The target is the beta-lactamase-inhibitor-like PepSY-like domain-containing protein from Flavihumibacter petaseus.

Target sequence (residues cited without a prefix): MQACSQDTEIDLKESDVPPDVVAAFKGKHPTARNVEWEAEKKGGQFYFEADFEEDSLELEVKLAPDGSFLK

Starting antibody Fv (heavy chain H: and light chain L:, each numbered sequentially): VH: QVQLVESGGGLVKPGGSLRLSCAASGFTFSGNQMNWVRQAPGKGLEWVGRIYYKAHGGTTDHAAPVKGRFAISRDDSENTLYLQMNSLKTEDTAVYYCTTPLYDGGMYYGFLFAVWGQGTMVTVSS VL: DIQMTQSPSSLSASVGDRVTITCRAGQSKPIFLNWYQQKPGKAPKLLIYADDNLYSGVPSRFSGSGSGTDFTLTISSLQREDFATYYCQQFNDLYSFGGGTKVEIK

Computed backbone of the complex, before any changes:
């Protein structure tokens, strides 16, 4: 029997992401393209992750549910 | 106070139609996904469908048993969610709840049902 | 649709008992699992979200755990107000509920 909750990653449509999180992301990364969202639970911490392209780079950022950036 | 109040339930014959309403207050209705969940008497909860907020096209999804027969719509100027039920069957008899994924100080999460109305009863019987 | 099998369908318990309720997903796709409490004639109330996070205002005797396809709701010391029906609900794009577990006084 598994003992504990495990890490979870679920792909989200942008429409499943809290609007305040999407707004915070777009405000900091207004030129981001090909944005892909996930909801993640890792190490007991829940957050949203955006994977995107900006200035020819592939980047990712993590946001707390309140729209604040992590790391 | 966040509040959802359903209305429009009643007795209807098989093959008939009924329109349910859900009046919302205490939050920004136009920025929230809305859902319908039903419960047949003495039975469990069953998701019926959802409607996204208008900034994302207001698209809808429905559970398989009601697809093509039920339609979800919203009127953001009246803070009201609707469920149009057509071609009703006896197995559609249930209490119908509207619910929204407000979370933790009003923040929106698309995967949970935090706020519920009290429900409205629909009875489909000949 | 991911089918959720909830067990047991009912149980009898006394105040103070440790109660365990399980949900199993019929597919191995990743999901978030939520738990709800419902009393007769009332709307459901959210207890646990995203597997093991306690919703605001919910007593700490409620806890969630699980991995992959197997999830558990635990009530560490059952109280009189906990006699109710409990539902799990999965999310991965769409939603589905388990069949419910009625917790009754012994």
């Amino acid at each position: 029997m598994q003992a504990c909750s495990q890490d979870t990653e679920i792909d989200l449509k942008e429409s499943d992401v809290p609007p305040d999180v999407v707004a915070a992301f777009k405000g900091k990364h207004p030129t981001a393209r090909n944005v892909e969202w996930e909801a993640e639970k890792k190490g007991g911490q829940f957050y949203f992750e955006a994977d995107f392209e900006e200035d020819s780079l592939e980047l990712e950022v993590k946001l707390a549910p309140d729209g604040s950036f992590l790391k | 106070q966040v509040q959802l109040v359903e209305s429009g339930g009643g007795l209807v014959k098989p093959g008939g139609s009924l329109r349910l309403s859900c009046a919302a207050s205490g939050f920004t209705f136009s920025g929230n996904q809305m859902n319908w969940v039903r419960q047949a008497p003495g039975k469990g909860l069953e998701w019926v469908g959802r409607i996204y907020y208008k900034a994302h096209g207001g698209t809808t999804d429905h559970a398989a048993p009601v697809k093509g027969r039920f339609a979800i719509s919203r009127d953001d100027s009246e803070n009201t969610l609707y469920l149009q039920m057509n071609s009703l069957k006896t197995e559609d008899t249930a209490v119908y709840y509207c619910t929204t994924p407000l979370y933790d100080g009003g923040m929106y999460y698309g995967f949970l049902f935090a706020v519920w109305g009290q429900g409205t009863m629909v009875t489909v019987s000949s | 649709d991911i089918q959720m099998t909830q067990s047991p369908s009912s149980l009898s318990a006394s105040v103070g008992d440790r109660v365990t309720i399980t949900c199993r997903a019929g597919q191995s796709k990743p999901i978030f699992l939520n738990w709800y409490q419902q009393k007769p004639g009332k709307a459901p109330k959210l207890l646990i979200y995203a597997d093991d996070n306690l919703y605001s205002g919910v007593p700490s005797r409620f806890s969630g755990s699980g991995s992959g396809t197997d999830f558990t709701l635990t009530i560490s010391s059952l109280q009189r107000e906990d006699f109710a029906t409990y539902y799990c609900q999965q999310f991965n794009d769409l939603y589905s509920f388990g069949g419910g577990t009625k917790v009754e006084i012994k």

All structures and outcomes here are computed, so each verdict reflects a predicted interface score rather than a measured affinity.

## Trial 1

The edits are Y to N at position H:109, F to K at H:111 and F to V at L:32. The result is far inferior by the score. In the parent sequence, all three aromatic rings rest against F46, with H:Y109 also reaching P18 and P65, and L:F32 covering T8, I10 and A39. The variant cannot be placed reliably on the target. Stripping a nonpolar patch of its partners is a plausible cause, though no single edit can be blamed.

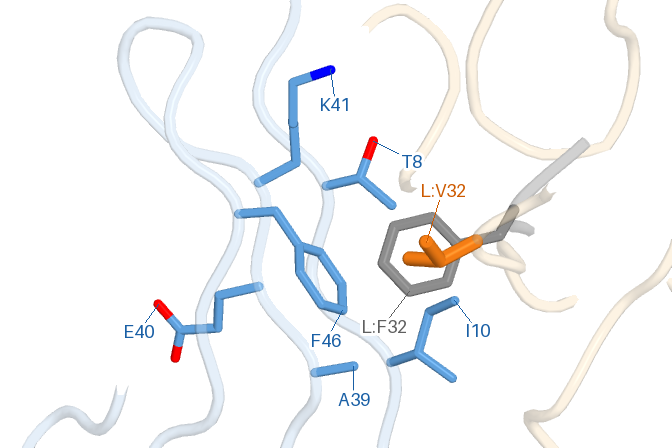
F to V at L:32 near target T8, I10, A39 and F46, with the old side chain gray, the new one orange and target residues blue. In every panel, a dashed line is a polar contact in that particular model; some don't hold up in repeat predictions, and the text doesn't count them.

## Trial 2

D to E at position L:93, in CDR-L3, leaves the score essentially unchanged. The aspartate forms a salt bridge with K13 but sits near the like-charged D16, while the longer glutamate makes no lasting contact. H:R50 gains a salt bridge with D16, which may offset the loss. The parent sequence stays.

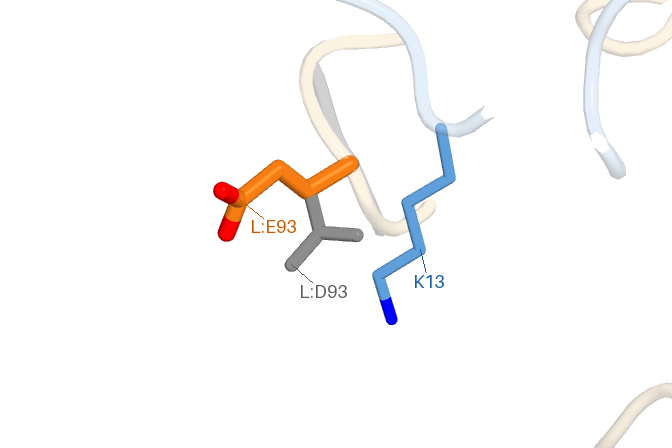
D to E at L:93 beside target K13.

## Trial 3

This trial combines H to Y at position H:56, M to N at H:107 and F to N at L:91, and is inferior by the score. H:Y56 keeps the histidine's packing on E14 and S15 and adds a hydrogen bond to E14. Neither asparagine holds the target, whereas H:M107 lies against P65 and D66 and L:F91 against L12. The L:D93 salt bridge with K13 also disappears. These losses probably outweigh the new bond.

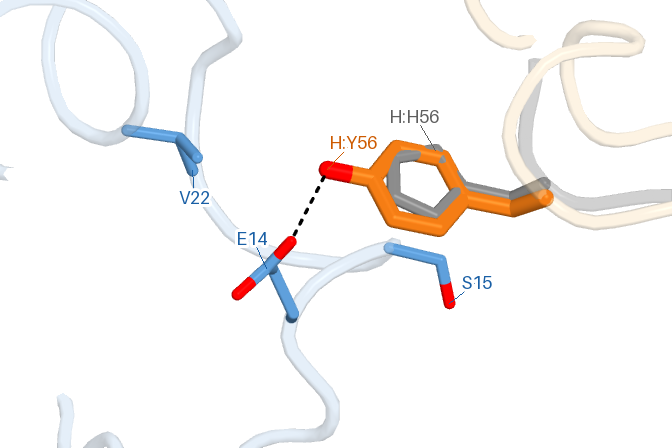
H to Y at H:56 with target E14, S15 and V22.

## Trial 4

With H to Q at position H:56, the score is about level. Glutamine still touches S15 but gives up E14, suggesting that the histidine's contact there contributes little. The edit is not kept.

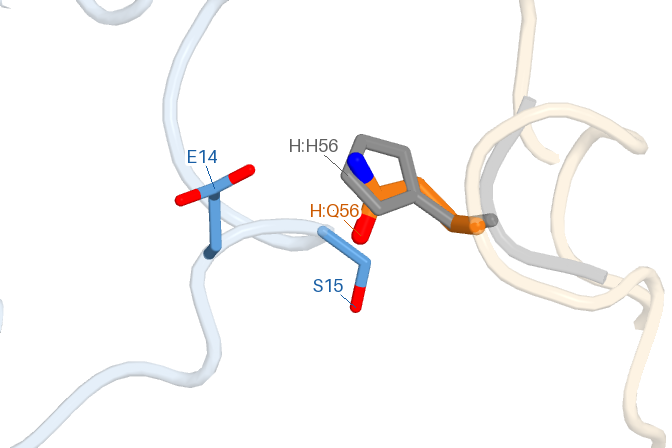
H to Q at H:56 beside target E14 and S15.

## Trial 5

Y to R at position H:109, G to S at H:110 and F to S at L:91 give a design far inferior by the score. No dependable pose emerges. H:G110 only grazes D16, but the other edits put charged or polar groups where rings meet P18, F46, P65 and L12, which likely suits these nonpolar residues poorly.

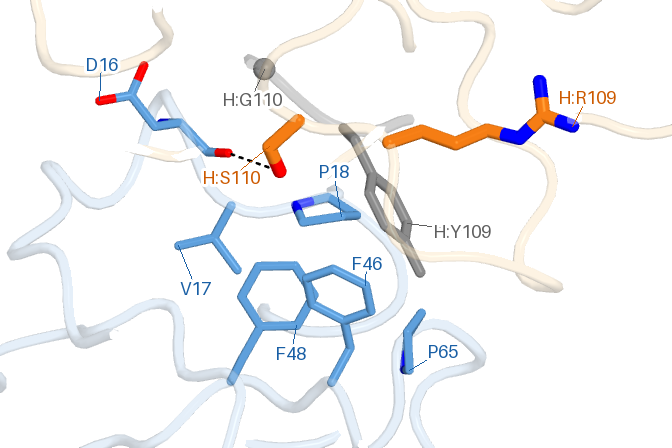
Y to R at H:109 and G to S at H:110 near target D16, P18, F46 and P65.

## Trial 6

The light chain takes F to L at position L:32, D to A at L:52 and N to R at L:53. By the score, this variant is inferior. Leucine retains much of the ring's packing, trading A39 for K41. Alanine removes the salt bridge to K41, and the backbone hydrogen bond from L:A50 to that lysine goes too. L:R53 settles against F46, but brings positive charge to a position next to K41. A less acidic CDR-L2 may therefore be part of the cost.

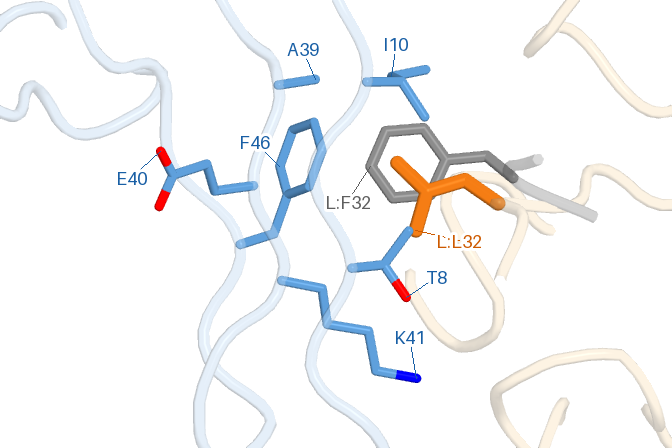
F to L at L:32 among target T8, I10, A39, K41 and F46.

## Trial 7

Q to H at position H:33, F to M at L:32 and F to K at L:91 together prove inferior by the score. The prediction settles on no trustworthy pose. H:Q33 has only a glancing contact with D16 to lose, so suspicion falls on the two lost rings, especially with a charge replacing the one against L12.

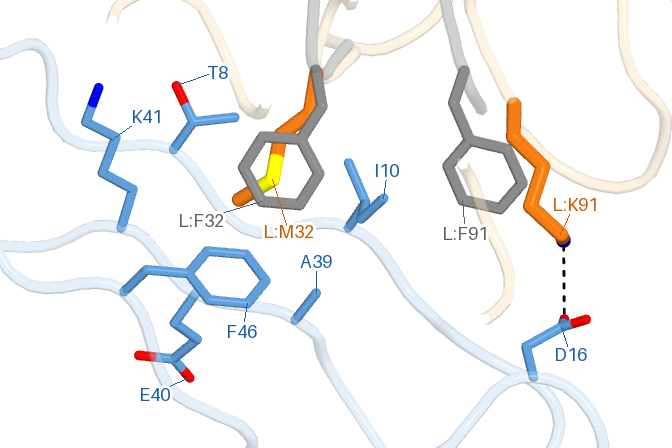
F to M at L:32 and F to K at L:91 with target T8, I10, D16, A39 and F46.

## Trial 8

The edits are Y to H at position H:53, F to Y at L:32 and F to V at L:91, and the design is far inferior by the score. The original residues contact P19, the patch around I10 and F46, and L12, respectively. Valine is nonpolar but may be too short to replace L:F91. With the new pose uncertain, contacts cannot settle the cause.

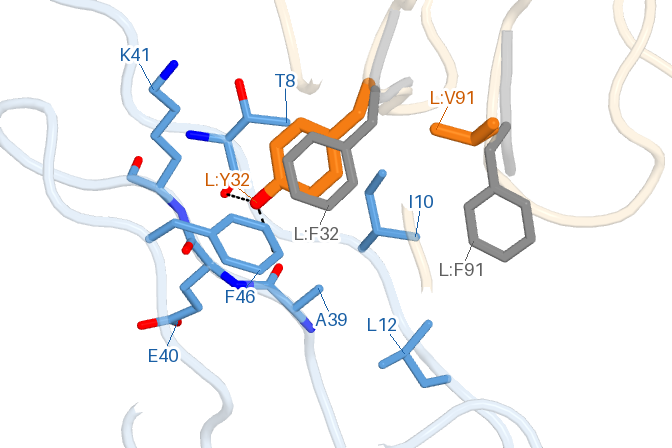
F to Y at L:32 and F to V at L:91 near target I10, L12, A39 and F46.

## Trial 9

A variant with R to Q at position H:50, F to P at H:111 and F to I at L:91 comes out far inferior by the score. It has no reliable placement. Glutamine should relieve the repulsion between H:R50 and K13, but any benefit is seemingly swamped by losing the rings on F46 and L12. Proline may also distort CDR-H3.

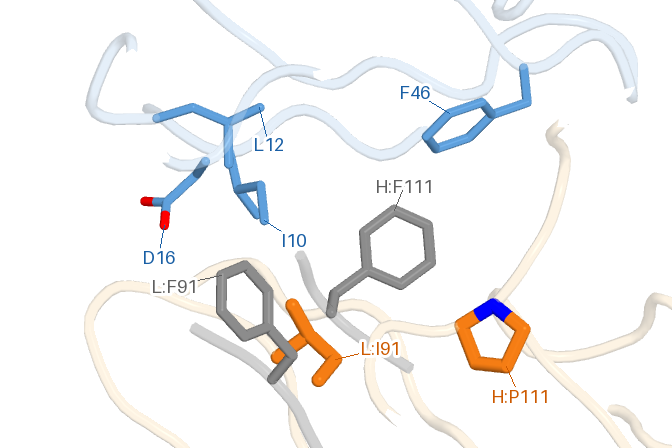
F to I at L:91 and F to P at H:111 with target I10, L12, D16 and F46.

## Trial 10

N to D at position L:53 is superior by the score. The asparagine only brushes K41, whereas the similarly sized aspartate forms a salt bridge with it, joining L:D52. Framework residue L:S67 also gains a hydrogen bond to the Q6 backbone. Since this edit stands alone, it is good evidence that negative charge suits this spot. The variant becomes the parent sequence.

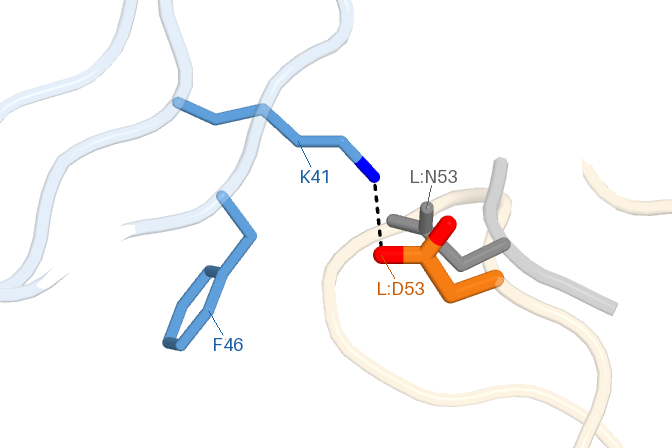
N to D at L:53 near target K41 and F46.

## Trial 11

Q to W at position H:33, Y to F at H:108 and I to V at L:31 yield a design superior by the score. Where glutamine hardly reaches the target, tryptophan hydrogen-bonds to the S15 backbone and lies along D16, V17 and P18. H:Y108 makes those same contacts in the parent sequence, while H:F108 only skims P18 and P65. L:31 stays marginal, near T8 and I10. The tryptophan appears to take over the tyrosine's role, but credit cannot be divided. All three edits carry forward.

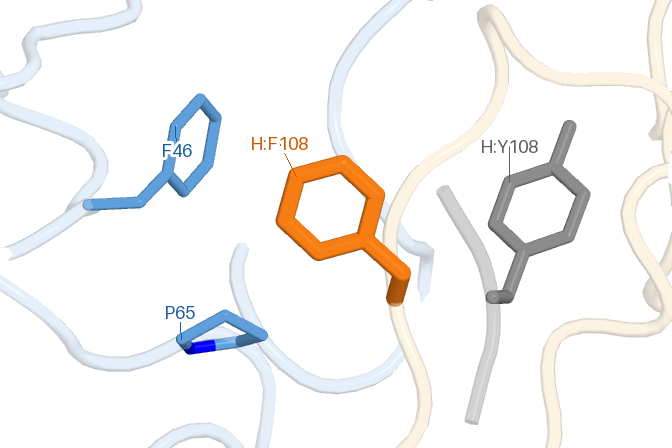
Y to F at H:108 near target F46 and P65, with the old binder laid onto the new pose.

## Trial 12

G to A at position H:110 makes no clear difference to the score. A faint contact with D16 gives way to an equally faint one with P18, and neighboring H:F111 picks up L12 and A39. The methyl group seems tolerated, but is not adopted.

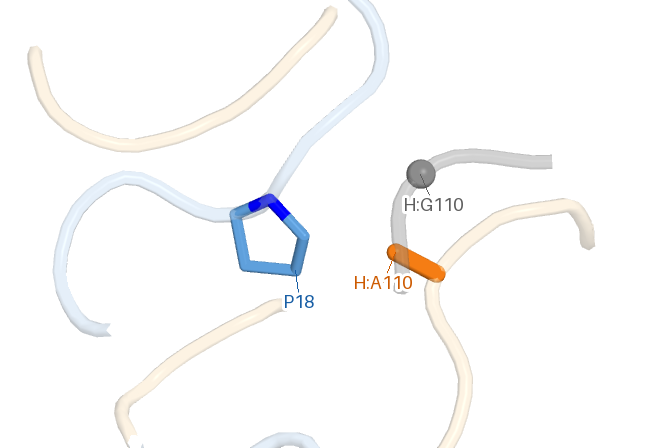
G to A at H:110 beside target P18.

## Trial 13

Here the edits are R to W at position H:50, K to T at H:54 and F to Y at L:32. The combination is inferior by the score. L:Y32 keeps most of the ring's packing and adds hydrogen bonds to the T8 and A39 backbones, while H:54 stays out of contact. H:W50 rests on S15 and ends the repulsion with K13, but forfeits the arginine's salt bridge with D16. H:Y52 loses its hydrogen bond to D16 too. Leaving that acid less well paired may explain the decline, though the tyrosine could also contribute.

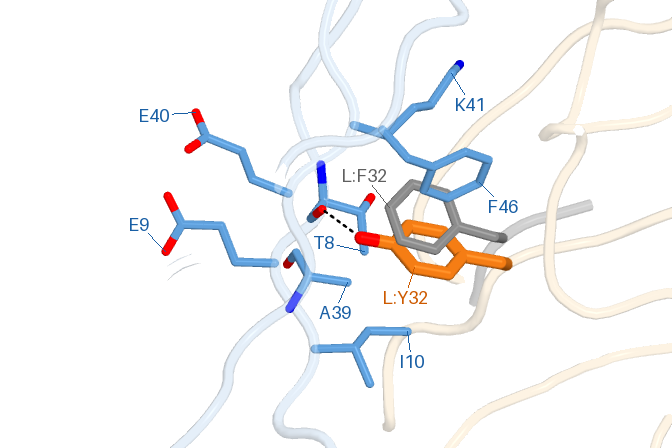
F to Y at L:32 among target T8, I10, A39, K41 and F46.

## Trial 14

On its own, F to Q at position L:91 is far inferior by the score. The polar amide does not replace the ring's packing on L12. K13 also loses its bonds to H:Y52 and L:D93, and H:Y109 leaves F46. The phenylalanine thus appears to anchor the surrounding interface, consistent with the decline in every earlier variant that replaces it.

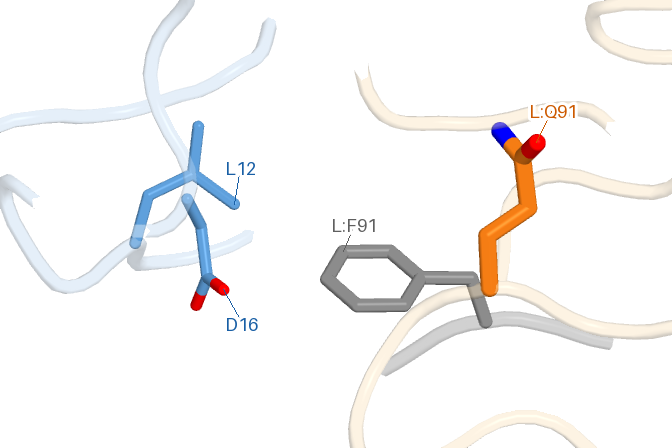
F to Q at L:91 near target L12 and D16.

## Trial 15

G to R at position H:31, H to Y at H:56 and L to G at H:112 make a design superior by the score. Glycine scarcely meets P19, while arginine lies against it and forms a salt bridge with D20. H:Y56 packs on E14 and S15 and hydrogen-bonds to E14, where this parent sequence's histidine has no stable contact.

H:112 stays out of contact, but glycine may let CDR-H3 rearrange: H:F108 gains F48 and P65, H:F111 gains L12, and H:Y109 leaves F46. The same tyrosine at H:56 appears in the inferior trial 3, so it does not ensure a gain. All three edits enter the parent sequence.

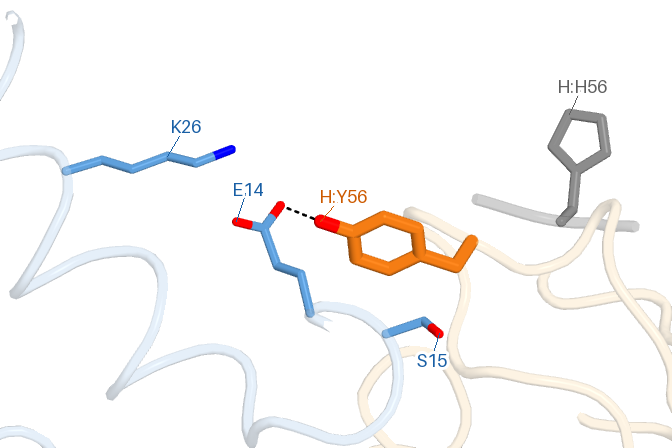
H to Y at H:56 with target E14, S15 and K26, the old binder laid onto the new pose.

## Trial 16

The score holds roughly steady after G to I at position H:106. Both residues merely graze P65 and D66, so the added bulk finds little to pack against, and H:F111 loses contact with F46. The parent sequence is retained.

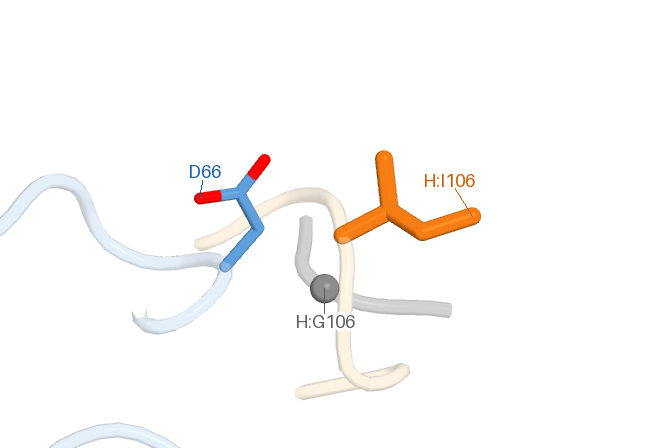
G to I at H:106 beside target D66.

## Trial 17

V to I at position L:31 restores the starting residue and scores about the same. Either side chain only skirts T8 and I10, suggesting that this position contributes little to the gain in trial 11. Valine stays.

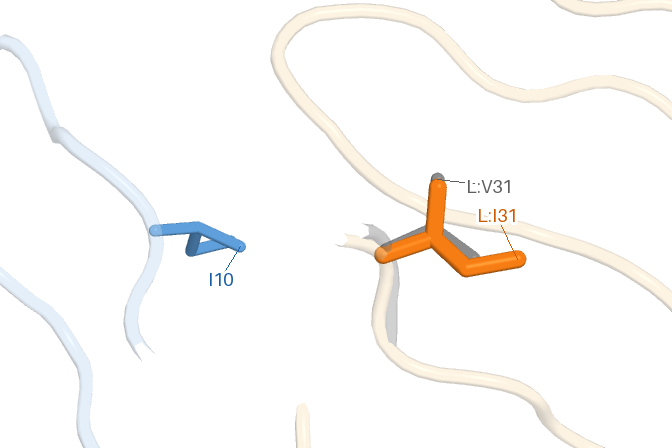
V to I at L:31 beside target I10.

## What the predictions favor

The best design comes from trial 15. It is far superior to the start by the score, and its interface is confidently predicted. It carries H:R31, H:W33, H:Y56, H:F108, H:G112, L:V31 and L:D53.

Final sequence: VH: QVQLVESGGGLVKPGGSLRLSCAASGFTFSRNWMNWVRQAPGKGLEWVGRIYYKAYGGTTDHAAPVKGRFAISRDDSENTLYLQMNSLKTEDTAVYYCTTPLYDGGMFYGFGFAVWGQGTMVTVSS VL: DIQMTQSPSSLSASVGDRVTITCRAGQSKPVFLNWYQQKPGKAPKLLIYADDDLYSGVPSRFSGSGSGTDFTLTISSLQREDFATYYCQQFNDLYSFGGGTKVEIK

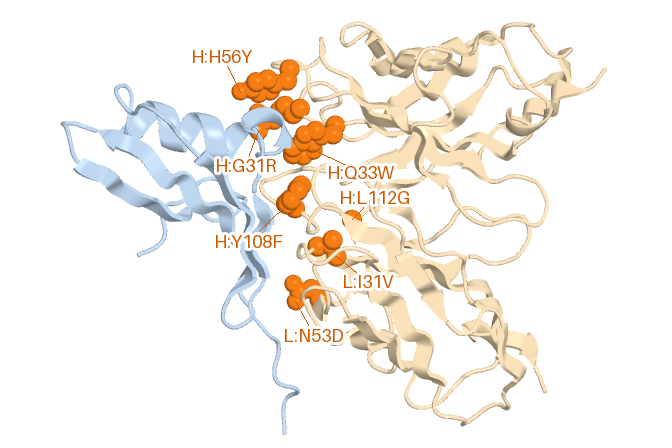
The whole final complex, with the target pale blue, the binder pale orange and side chains that differ from the start as orange spheres.

The predictions favor aromatic cover for the target's nonpolar surface: L:F91 on I10 and L12, L:F32 across T8, I10, A39 and F46, and H:F108 and H:F111 around F46. The evidence is strongest for L:F91, as the others change only in combinations. Along E14 to D20, the modelled interface uses rings that also hydrogen-bond, namely H:W33, H:Y53, H:Y56 and H:Y103.

Around these, the predictions favor complementary charge: aspartates at L:52 and L:53 for K41, and arginines at H:31 and H:50 for D20 and D16. L:53 is the only one of these tested alone. Peripheral H:106, H:110 and L:31 tolerate the nonpolar edits tried without benefit. The edits to avoid are those that shrink the central aromatics or swap them for polar or charged side chains, above all at L:91, and probably those that take negative charge away from K41.